# Shaping a nanobody against an HTH hxlR-type protein

The starting design is a 125-residue nanobody that rests all three CDR loops on a mostly helical surface of its target, an HTH hxlR-type domain-containing protein. Every structure and binding change here is a computational prediction, not an observation.

Target sequence: MSTKIKEHSSNAHNLRVLADHCQVNEVLKSIGPRWKMQILFCISKEVYQFSRLKKVFPSISDQILGKRLCELVKENLTVKNEIPDTVPLQYKYEVTAKGMALLEIVQQLHLWGLKDWNINR

Starting binder: EVQLLESGGGEVQPGGSLRLSCAASGFTFSFYTMSWYRQAPGKQREWVSTIGALGLTSYAESVKGRFTISRDNAKNTLYLQMSSLRAEDTAVYYCAKSKGGFFDWNFGSDDFYYWGQGTLVTVKP

Here is the predicted structure of the unmutated complex.
Amino acid sequence: MSTKIKEHSSNAHNLRVLADHCQVNEVLKSIGPRWKMQILFCISKEVYQFSRLKKVFPSISDQILGKRLCELVKENLTVKNEIPDTVPLQYKYEVTAKGMALLEIVQQLHLWGLKDWNINR
Amino acid sequence: EVQLLESGGGEVQPGGSLRLSCAASGFTFSFYTMSWYRQAPGKQREWVSTIGALGLTSYAESVKGRFTISRDNAKNTLYLQMSSLRAEDTAVYYCAKSKGGFFDWNFGSDDFYYWGQGTLVTVKP
């Protein structure tokens, strides 16, 4: 708790503002949409074109896949580049350093979920 | 069809070393979390170590510092390097593939792994 707060009512207001702006919750909201982190992972494994991703996720609609890819670019988790000499013009997605760092954190969550927490400890 | 074939088991003196291998086929190996489990006679199968699809490792407390899990995605092979072996490490060691991919959270109530046939490790008294 910072001691820069000058009044009791001002301190109470600041604590309510801090409670309303949870950065961890914003990260979880960003990574939680269906397919989003799975798509990011697939791109990191060089499944980086729209048509190939559709084959990995046969139940995803074109609208949702497009939306997830747009979100990943907007959030600087991937970059979208043209594939030269393609007709019609094709694009590939590549995971950024930010995206790889995020995938490593999500991998820890996955291993946490796989672990048998019923062991004697 | 998922196939997991363990090898490299055998007899070893206390303090010795062994390297276990698991040849995997029938799935895209690099997409899946892989684990080693072991089962001593008369006991339940217990978790030993896990390696994620991006290489993050985790170990049971009883083997931490003595065992090293690794994978070679080009060879579709999972490894367990065991050192400083003890009598209590005697068990059949099983290679295990998670049923879900990197982000599959539908584990339900039970562990759902595909299992190999196992390889016996015996640490002599």

Residues are numbered sequentially along each chain, not by an antibody scheme. Binder Phe31, Ala53, Leu54, Phe102 and Phe103 gather around target Phe41, while the CDR2 backbone hydrogen-bonds to target Gln107. Further along, binder Thr50, Thr33 and Trp47 meet target Leu111, Leu114 and Lys115, respectively. Each step edits the incumbent, the best binder so far.

## Step 1

Are Ser58Asp and Ser98Thr harmful or helpful to the complex? They are predicted to help, and both carry forward.

Neither serine has a steady partner on the target. Now Asp58 in CDR2 forms a salt bridge with target Lys115, and Thr98 in CDR3 grazes target Leu114. The charge pair is a plausible explanation, though neither edit is tested alone.

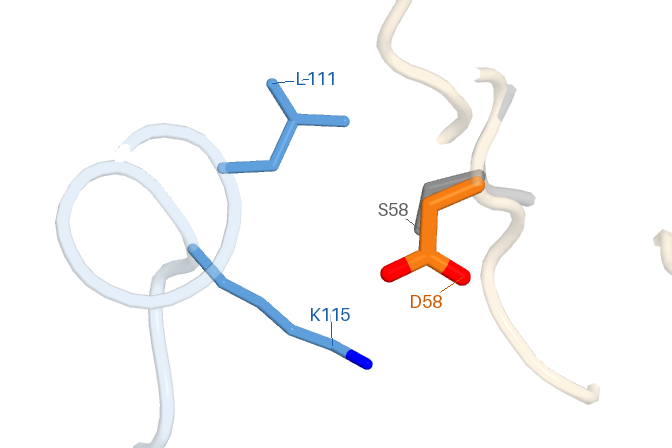
Ser58Asp, with the old side chain gray, the new one orange, and target Leu111 and Lys115 blue. Dashes in these pictures mark polar contacts in a single prediction; the text goes by what most predictions agree on, which may be fewer bonds.

## Step 2

Should a variant with Ala53Leu, Asp58Ala, Phe102Gly and Tyr113Phe keep, gain or lose binding? It is expected to lose a great deal.

No reliable pose emerges, so only the old contacts offer clues. Alanine cannot keep the salt bridge to target Lys115, and glycine strips CDR3 of a ring that lies against target Phe41.

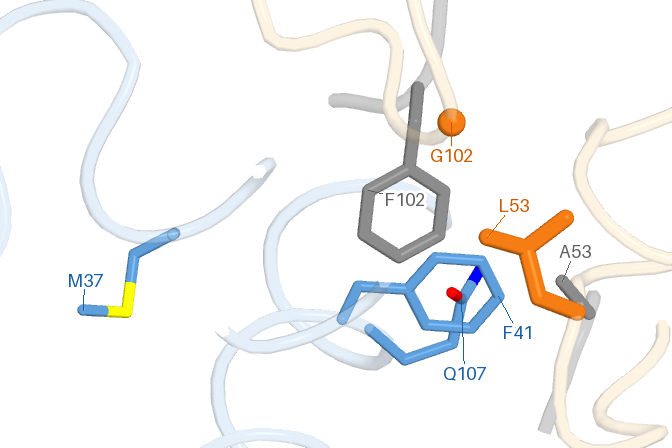
Ala53Leu and Phe102Gly with target Met37, Phe41 and Gln107.

## Step 3

Do Phe31Leu, Gly52Tyr and Trp105Phe strengthen the binder's hold? No, predicted binding is far weaker.

In the incumbent, Phe31 in CDR1 leans on target Phe41 and Lys45, and Trp105 in CDR3 on target Leu109 and Trp112. Binder Gly52 just reaches target Gln107 and Leu111, where a tyrosine may lack room, but the variant cannot be placed with confidence.

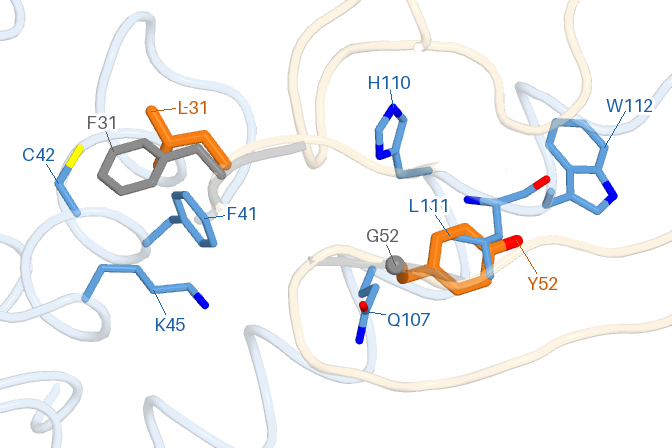
Phe31Leu and Gly52Tyr, laid onto the incumbent's pose, with target Phe41, Lys45, Gln107 and Leu111.

## Step 4

How do Phe31Val, Leu54Phe, Phe102Leu and Phe112Tyr affect affinity? Computed affinity falls sharply.

Three edits reshape the cluster around target Phe41, one from each CDR, while binder Phe112 only skims target Leu114. All three replacements are hydrophobic, which suggests that shape matters too, although the new pose is uncertain.

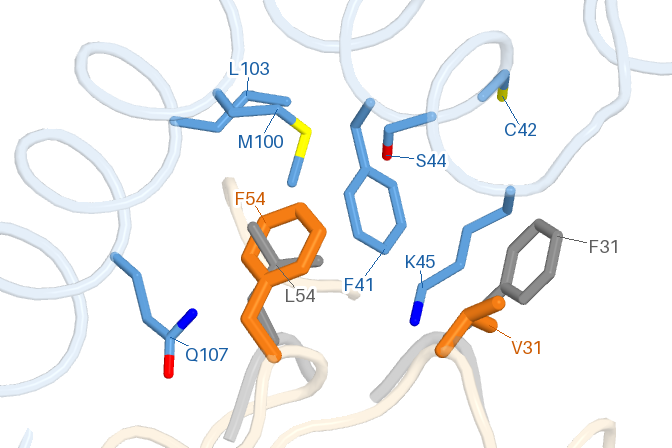
Leu54Phe and Phe31Val with target Phe41, Lys45, Leu103 and Gln107.

## Step 5

What is the verdict on Thr50Trp and Thr98Met? Unfavorable: modelled binding is much weaker.

The binder's small threonines sit by target Leu111 and Leu114, respectively. Larger hydrophobic groups could suit leucines chemically, yet may not fit here. With no dependable pose, crowding remains an inference.

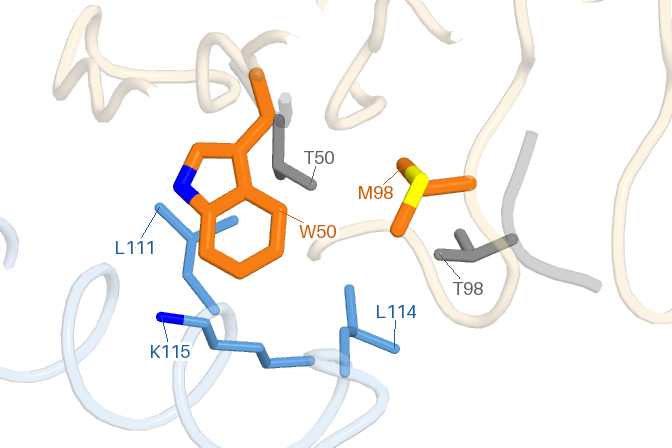
Thr50Trp and Thr98Met with target Leu111, Leu114 and Lys115.

## Step 6

Do Ala53Leu, Phe107Asn and Tyr113Val help or harm the complex? They are predicted to harm it.

Binder Leu53 keeps alanine's contacts with target Phe41 and Gln107 but not its backbone hydrogen bond to target Lys45. In CDR3, Asn107 gives up the ring's packing on target Gly113, and Val113 loses a faint contact with target Leu114. The pose shifts, also separating CDR1 from target Lys45 and binder Trp105 from target Leu109, despite a new backbone bond to target Gln38.

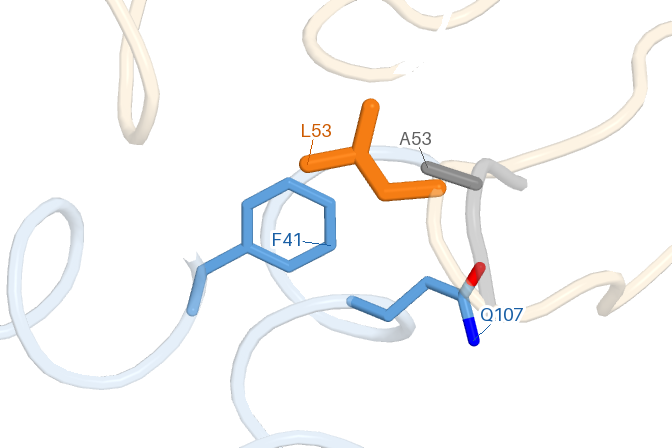
Ala53Leu with target Phe41 and Gln107.

## Step 7

Is binding kept, gained or lost with Phe31Arg, Phe107Tyr and Phe112Asn? The prediction is a loss.

Binder Arg31 still lies against target Phe41 but leaves target Lys45, perhaps because like charges repel. In CDR3, Tyr107 and Asn112 have no steady contacts, so even a similar ring fails to stay on target Gly113 in this combination.

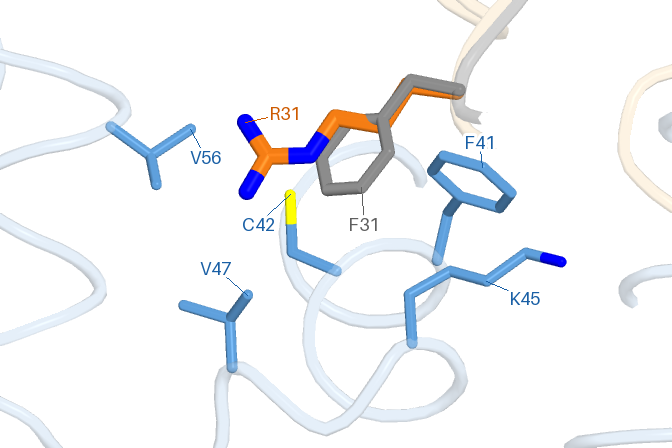
Phe31Arg with target Phe41, Lys45 and Val56.

## Step 8

Do Ala53Leu, Asp58Ala and Phe107Ser tighten the hold on the target? No, computed binding is far weaker.

The variant has no trustworthy pose. It lacks both the carboxylate that pairs with target Lys115 and the ring that covers target Gly113, and either loss could contribute.

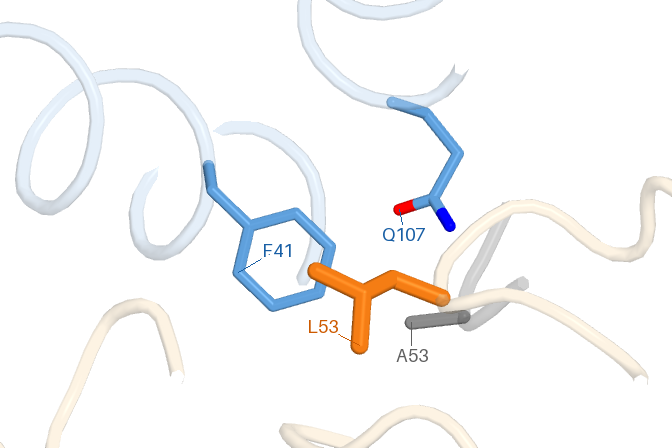
Ala53Leu beside target Phe41 and Gln107.

## Step 9

What do Ala53Leu, Gly101Arg and Asn106Gly do to affinity? Predicted affinity increases, and this variant becomes the incumbent.

In CDR3, Arg101 gains a hydrogen bond to the backbone of target Val56, while position 106 remains without a steady partner. Binder Leu53 again holds target Phe41 and Gln107. The contacts with target Lys45 go, binder Phe31 trades target Phe41 for Val56, and binder Leu54 and Phe102 pick up target Glu104 and Gln38, respectively.

Ala53Leu also appears in three losing variants, so its companion edits seem to decide the outcome.

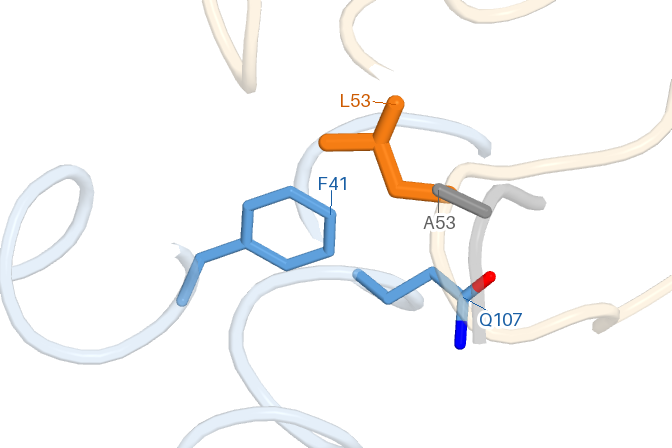
Ala53Leu alongside target Phe41 and Gln107.

## Step 10

What is the binding verdict on Leu53Val, Leu54Met and Asp58Glu? Strongly unfavorable: predicted binding drops steeply.

In CDR2, Val53 keeps its predecessor's contacts, but Met54 loses target Leu103. Binder Glu58 rests on target Leu111 instead of pairing with Lys115, so the same charge on a longer arm may be a poor substitute. The pose also shifts, undoing contacts with target Val56 and Gln38.

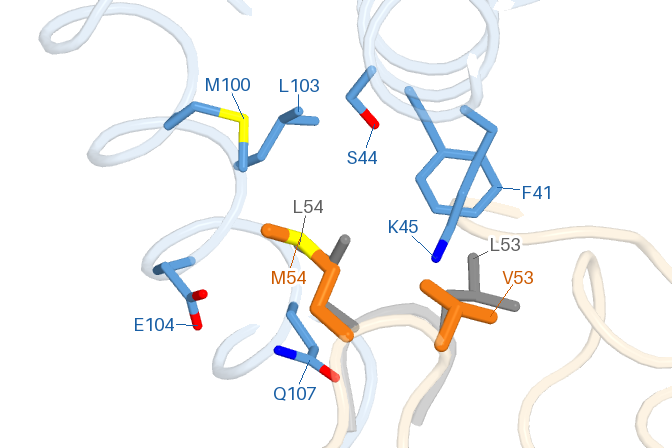
Leu54Met and Leu53Val with target Phe41, Leu103, Glu104 and Gln107.

## Step 11

Are Leu54Ala and Phe102Trp helpful or harmful? They are predicted to be very harmful.

Binder Leu54 spans target Phe41, Leu103, Glu104 and Gln107, more than alanine is likely to cover. Binder Phe102 nestles among target Gln38, Phe41, Cys42 and Phe57, where tryptophan may be too large. No firm pose is available to separate these possibilities.

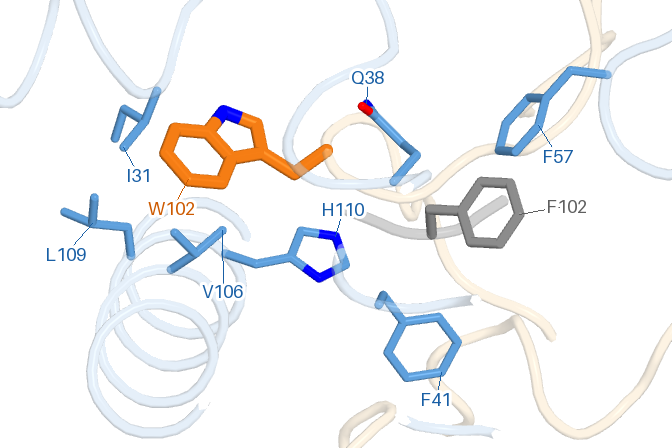
Phe102Trp, laid onto the incumbent's pose, with target Gln38, Phe41 and Phe57.

## Step 12

Should Phe31Tyr with Arg101Pro keep, gain or lose binding? A large loss is expected.

Both original residues engage target Val56. Proline cannot donate arginine's hydrogen bond and may constrain CDR3, while tyrosine adds a polar hydroxyl to a packing ring. The resulting pose is too uncertain to confirm either effect.

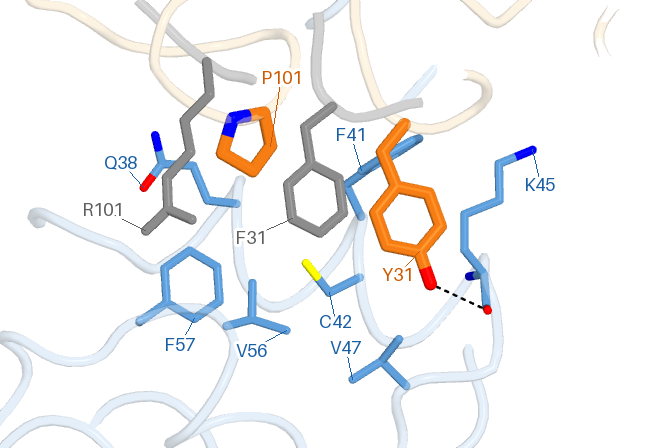
Arg101Pro and Phe31Tyr with target Phe41, Val56 and Phe57.

## Step 13

Do Ser30Phe, Phe102His, Phe103His and Trp105His strengthen the grip? No, modelled binding is much weaker.

Binder Ser30 only brushes target Phe41, but the three CDR3 rings pack broadly. Binder Phe103 alone meets target Met37, Phe41, Leu103, Val106, Gln107 and His110. Smaller, more polar histidines probably suit this largely hydrophobic surface poorly, and no convincing pose results.

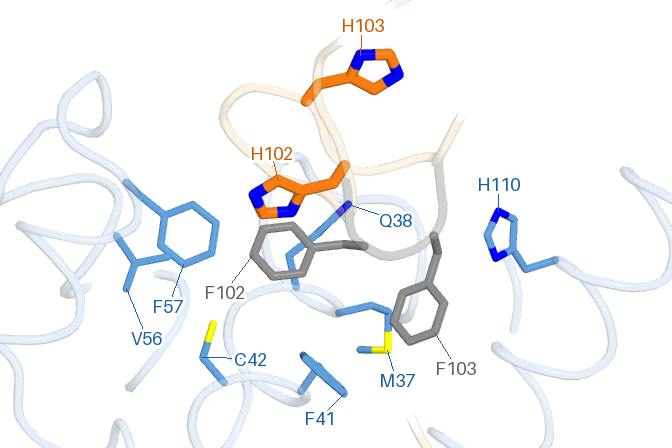
Phe103His and Phe102His, laid onto the incumbent's pose, with target Met37, Phe41, Phe57 and His110.

## Step 14

How does affinity respond to Gly52Leu, Leu53Val, Leu56Thr and Asp110Glu? Computed affinity decreases greatly.

Binder Leu52 gains packing on target Gln107, His110 and Leu111, but positions 53 and 56 lose their backbone bonds to that glutamine. Binder Thr56 makes its own hydrogen bond there while surrendering leucine's packing. Binder Thr33 leaves target His110 and Leu114, and binder Glu110 drops a slight contact with target Arg121. The added packing apparently cannot repay these losses.

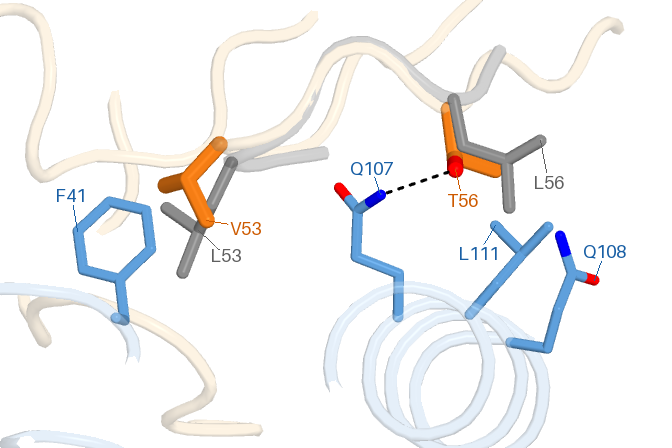
Leu56Thr and Leu53Val with target Phe41, Gln107, Gln108 and Leu111.

## Step 15

What is the verdict on Phe103Tyr and Tyr113Phe? Unfavorable, with far weaker predicted binding.

Binder Tyr113 hardly reaches target Leu114, so suspicion falls on the well-surrounded binder Phe103, where a hydroxyl could be costly to bury. The paired edits and an unreliable pose leave this unproven.

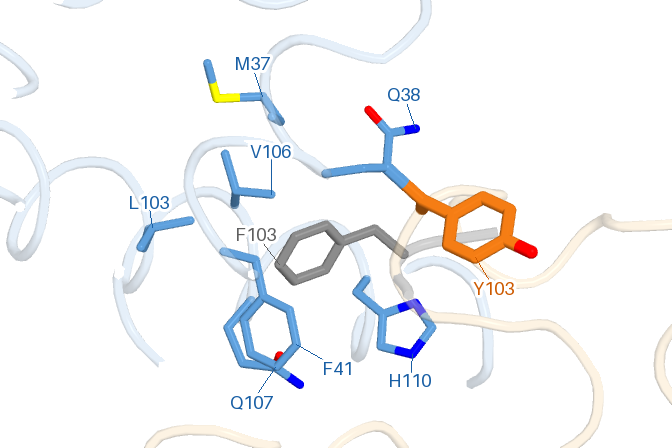
Phe103Tyr with target Met37, Phe41, Leu103, Val106 and His110.

## Step 16

Do Ser30Glu, Asp104Gln, Trp105Phe and Tyr113Asp harm or help the complex? They are predicted to help, and all four enter the incumbent.

In CDR3, Phe105 keeps target His110 and Leu114 and adds target Gly113, while Gln104 preserves a backbone bond to that histidine. Binder Asp113 has no steady contact, binder Asp111 settles against target Leu114, and binder Thr33 lets go of target His110. In CDR1, Glu30 lightly touches target Phe41 and Lys45, where charge attraction may help.

Trp105Phe is also part of the loss in step 3, so it cannot simply take the credit.

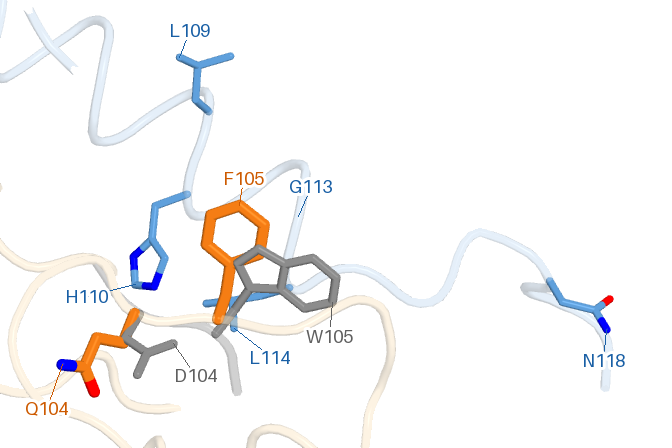
Trp105Phe and Asp104Gln with target His110, Gly113 and Leu114.

## Step 17

Is binding kept, gained or lost with Leu53Trp, Phe102Leu and Gly106Thr? A heavy loss is predicted, and the incumbent stays.

Binder Trp53 adds target Val106, while binder Thr106 finds no steady partner. However, binder Leu102 no longer reaches target Cys42, Val56 or Phe57. Binder Leu54 and Phe103 both lose packing on target Gln107, and the latter also leaves target Leu103. The leucine may underfill its site while the tryptophan displaces its neighbors.

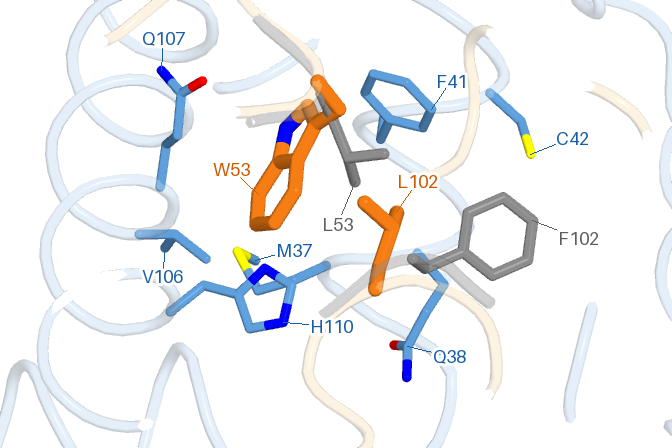
Phe102Leu and Leu53Trp with target Gln38, Phe41, Val106 and Gln107.

## The resulting design

The best design comes from step 16 and is predicted to bind far better than the start, with a confidently modelled interface. It carries Ser30Glu, Ala53Leu, Ser58Asp, Ser98Thr, Gly101Arg, Asp104Gln, Trp105Phe, Asn106Gly and Tyr113Asp.

Final binder: EVQLLESGGGEVQPGGSLRLSCAASGFTFEFYTMSWYRQAPGKQREWVSTIGLLGLTDYAESVKGRFTISRDNAKNTLYLQMSSLRAEDTAVYYCAKTKGRFFQFGFGSDDFDYWGQGTLVTVKP

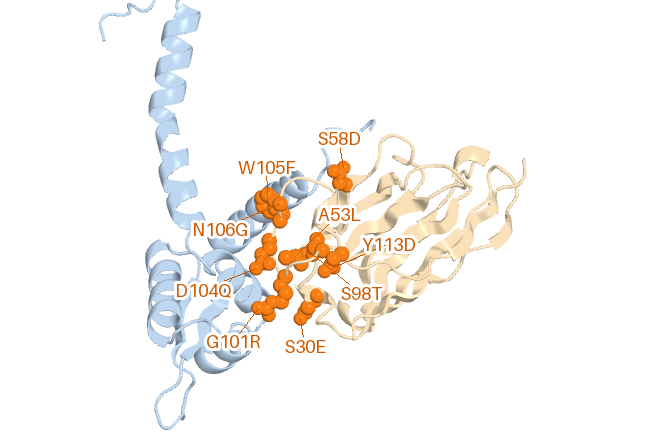
The final complex, with the target pale blue, the binder pale orange, and side chains that differ from the start as orange spheres.

## What this target wants

The predictions favor closely fitted hydrophobic side chains around target Phe41, especially binder Phe102, Phe103 and Leu54, supported by Phe31 and Leu53. They also favor a CDR2 backbone that hydrogen-bonds to target Gln107, with binder Leu56 packed alongside. Binder Phe105 and Phe107 extend the aromatic cover along the target helix from His110 to Leu114.

The favored polar partners are binder Asp58 for target Lys115 and binder Arg101 for the backbone of target Val56.

Predicted binding suffers in variants that put bulk at binder positions 50, 52 or 98, replace the phenylalanines at 31, 102, 103 or 107, or exchange Leu54, Leu56 or Asp58, even for close relatives. Because every step combines edits, these preferences are inferences about combinations, and no single substitution is proven to help or harm.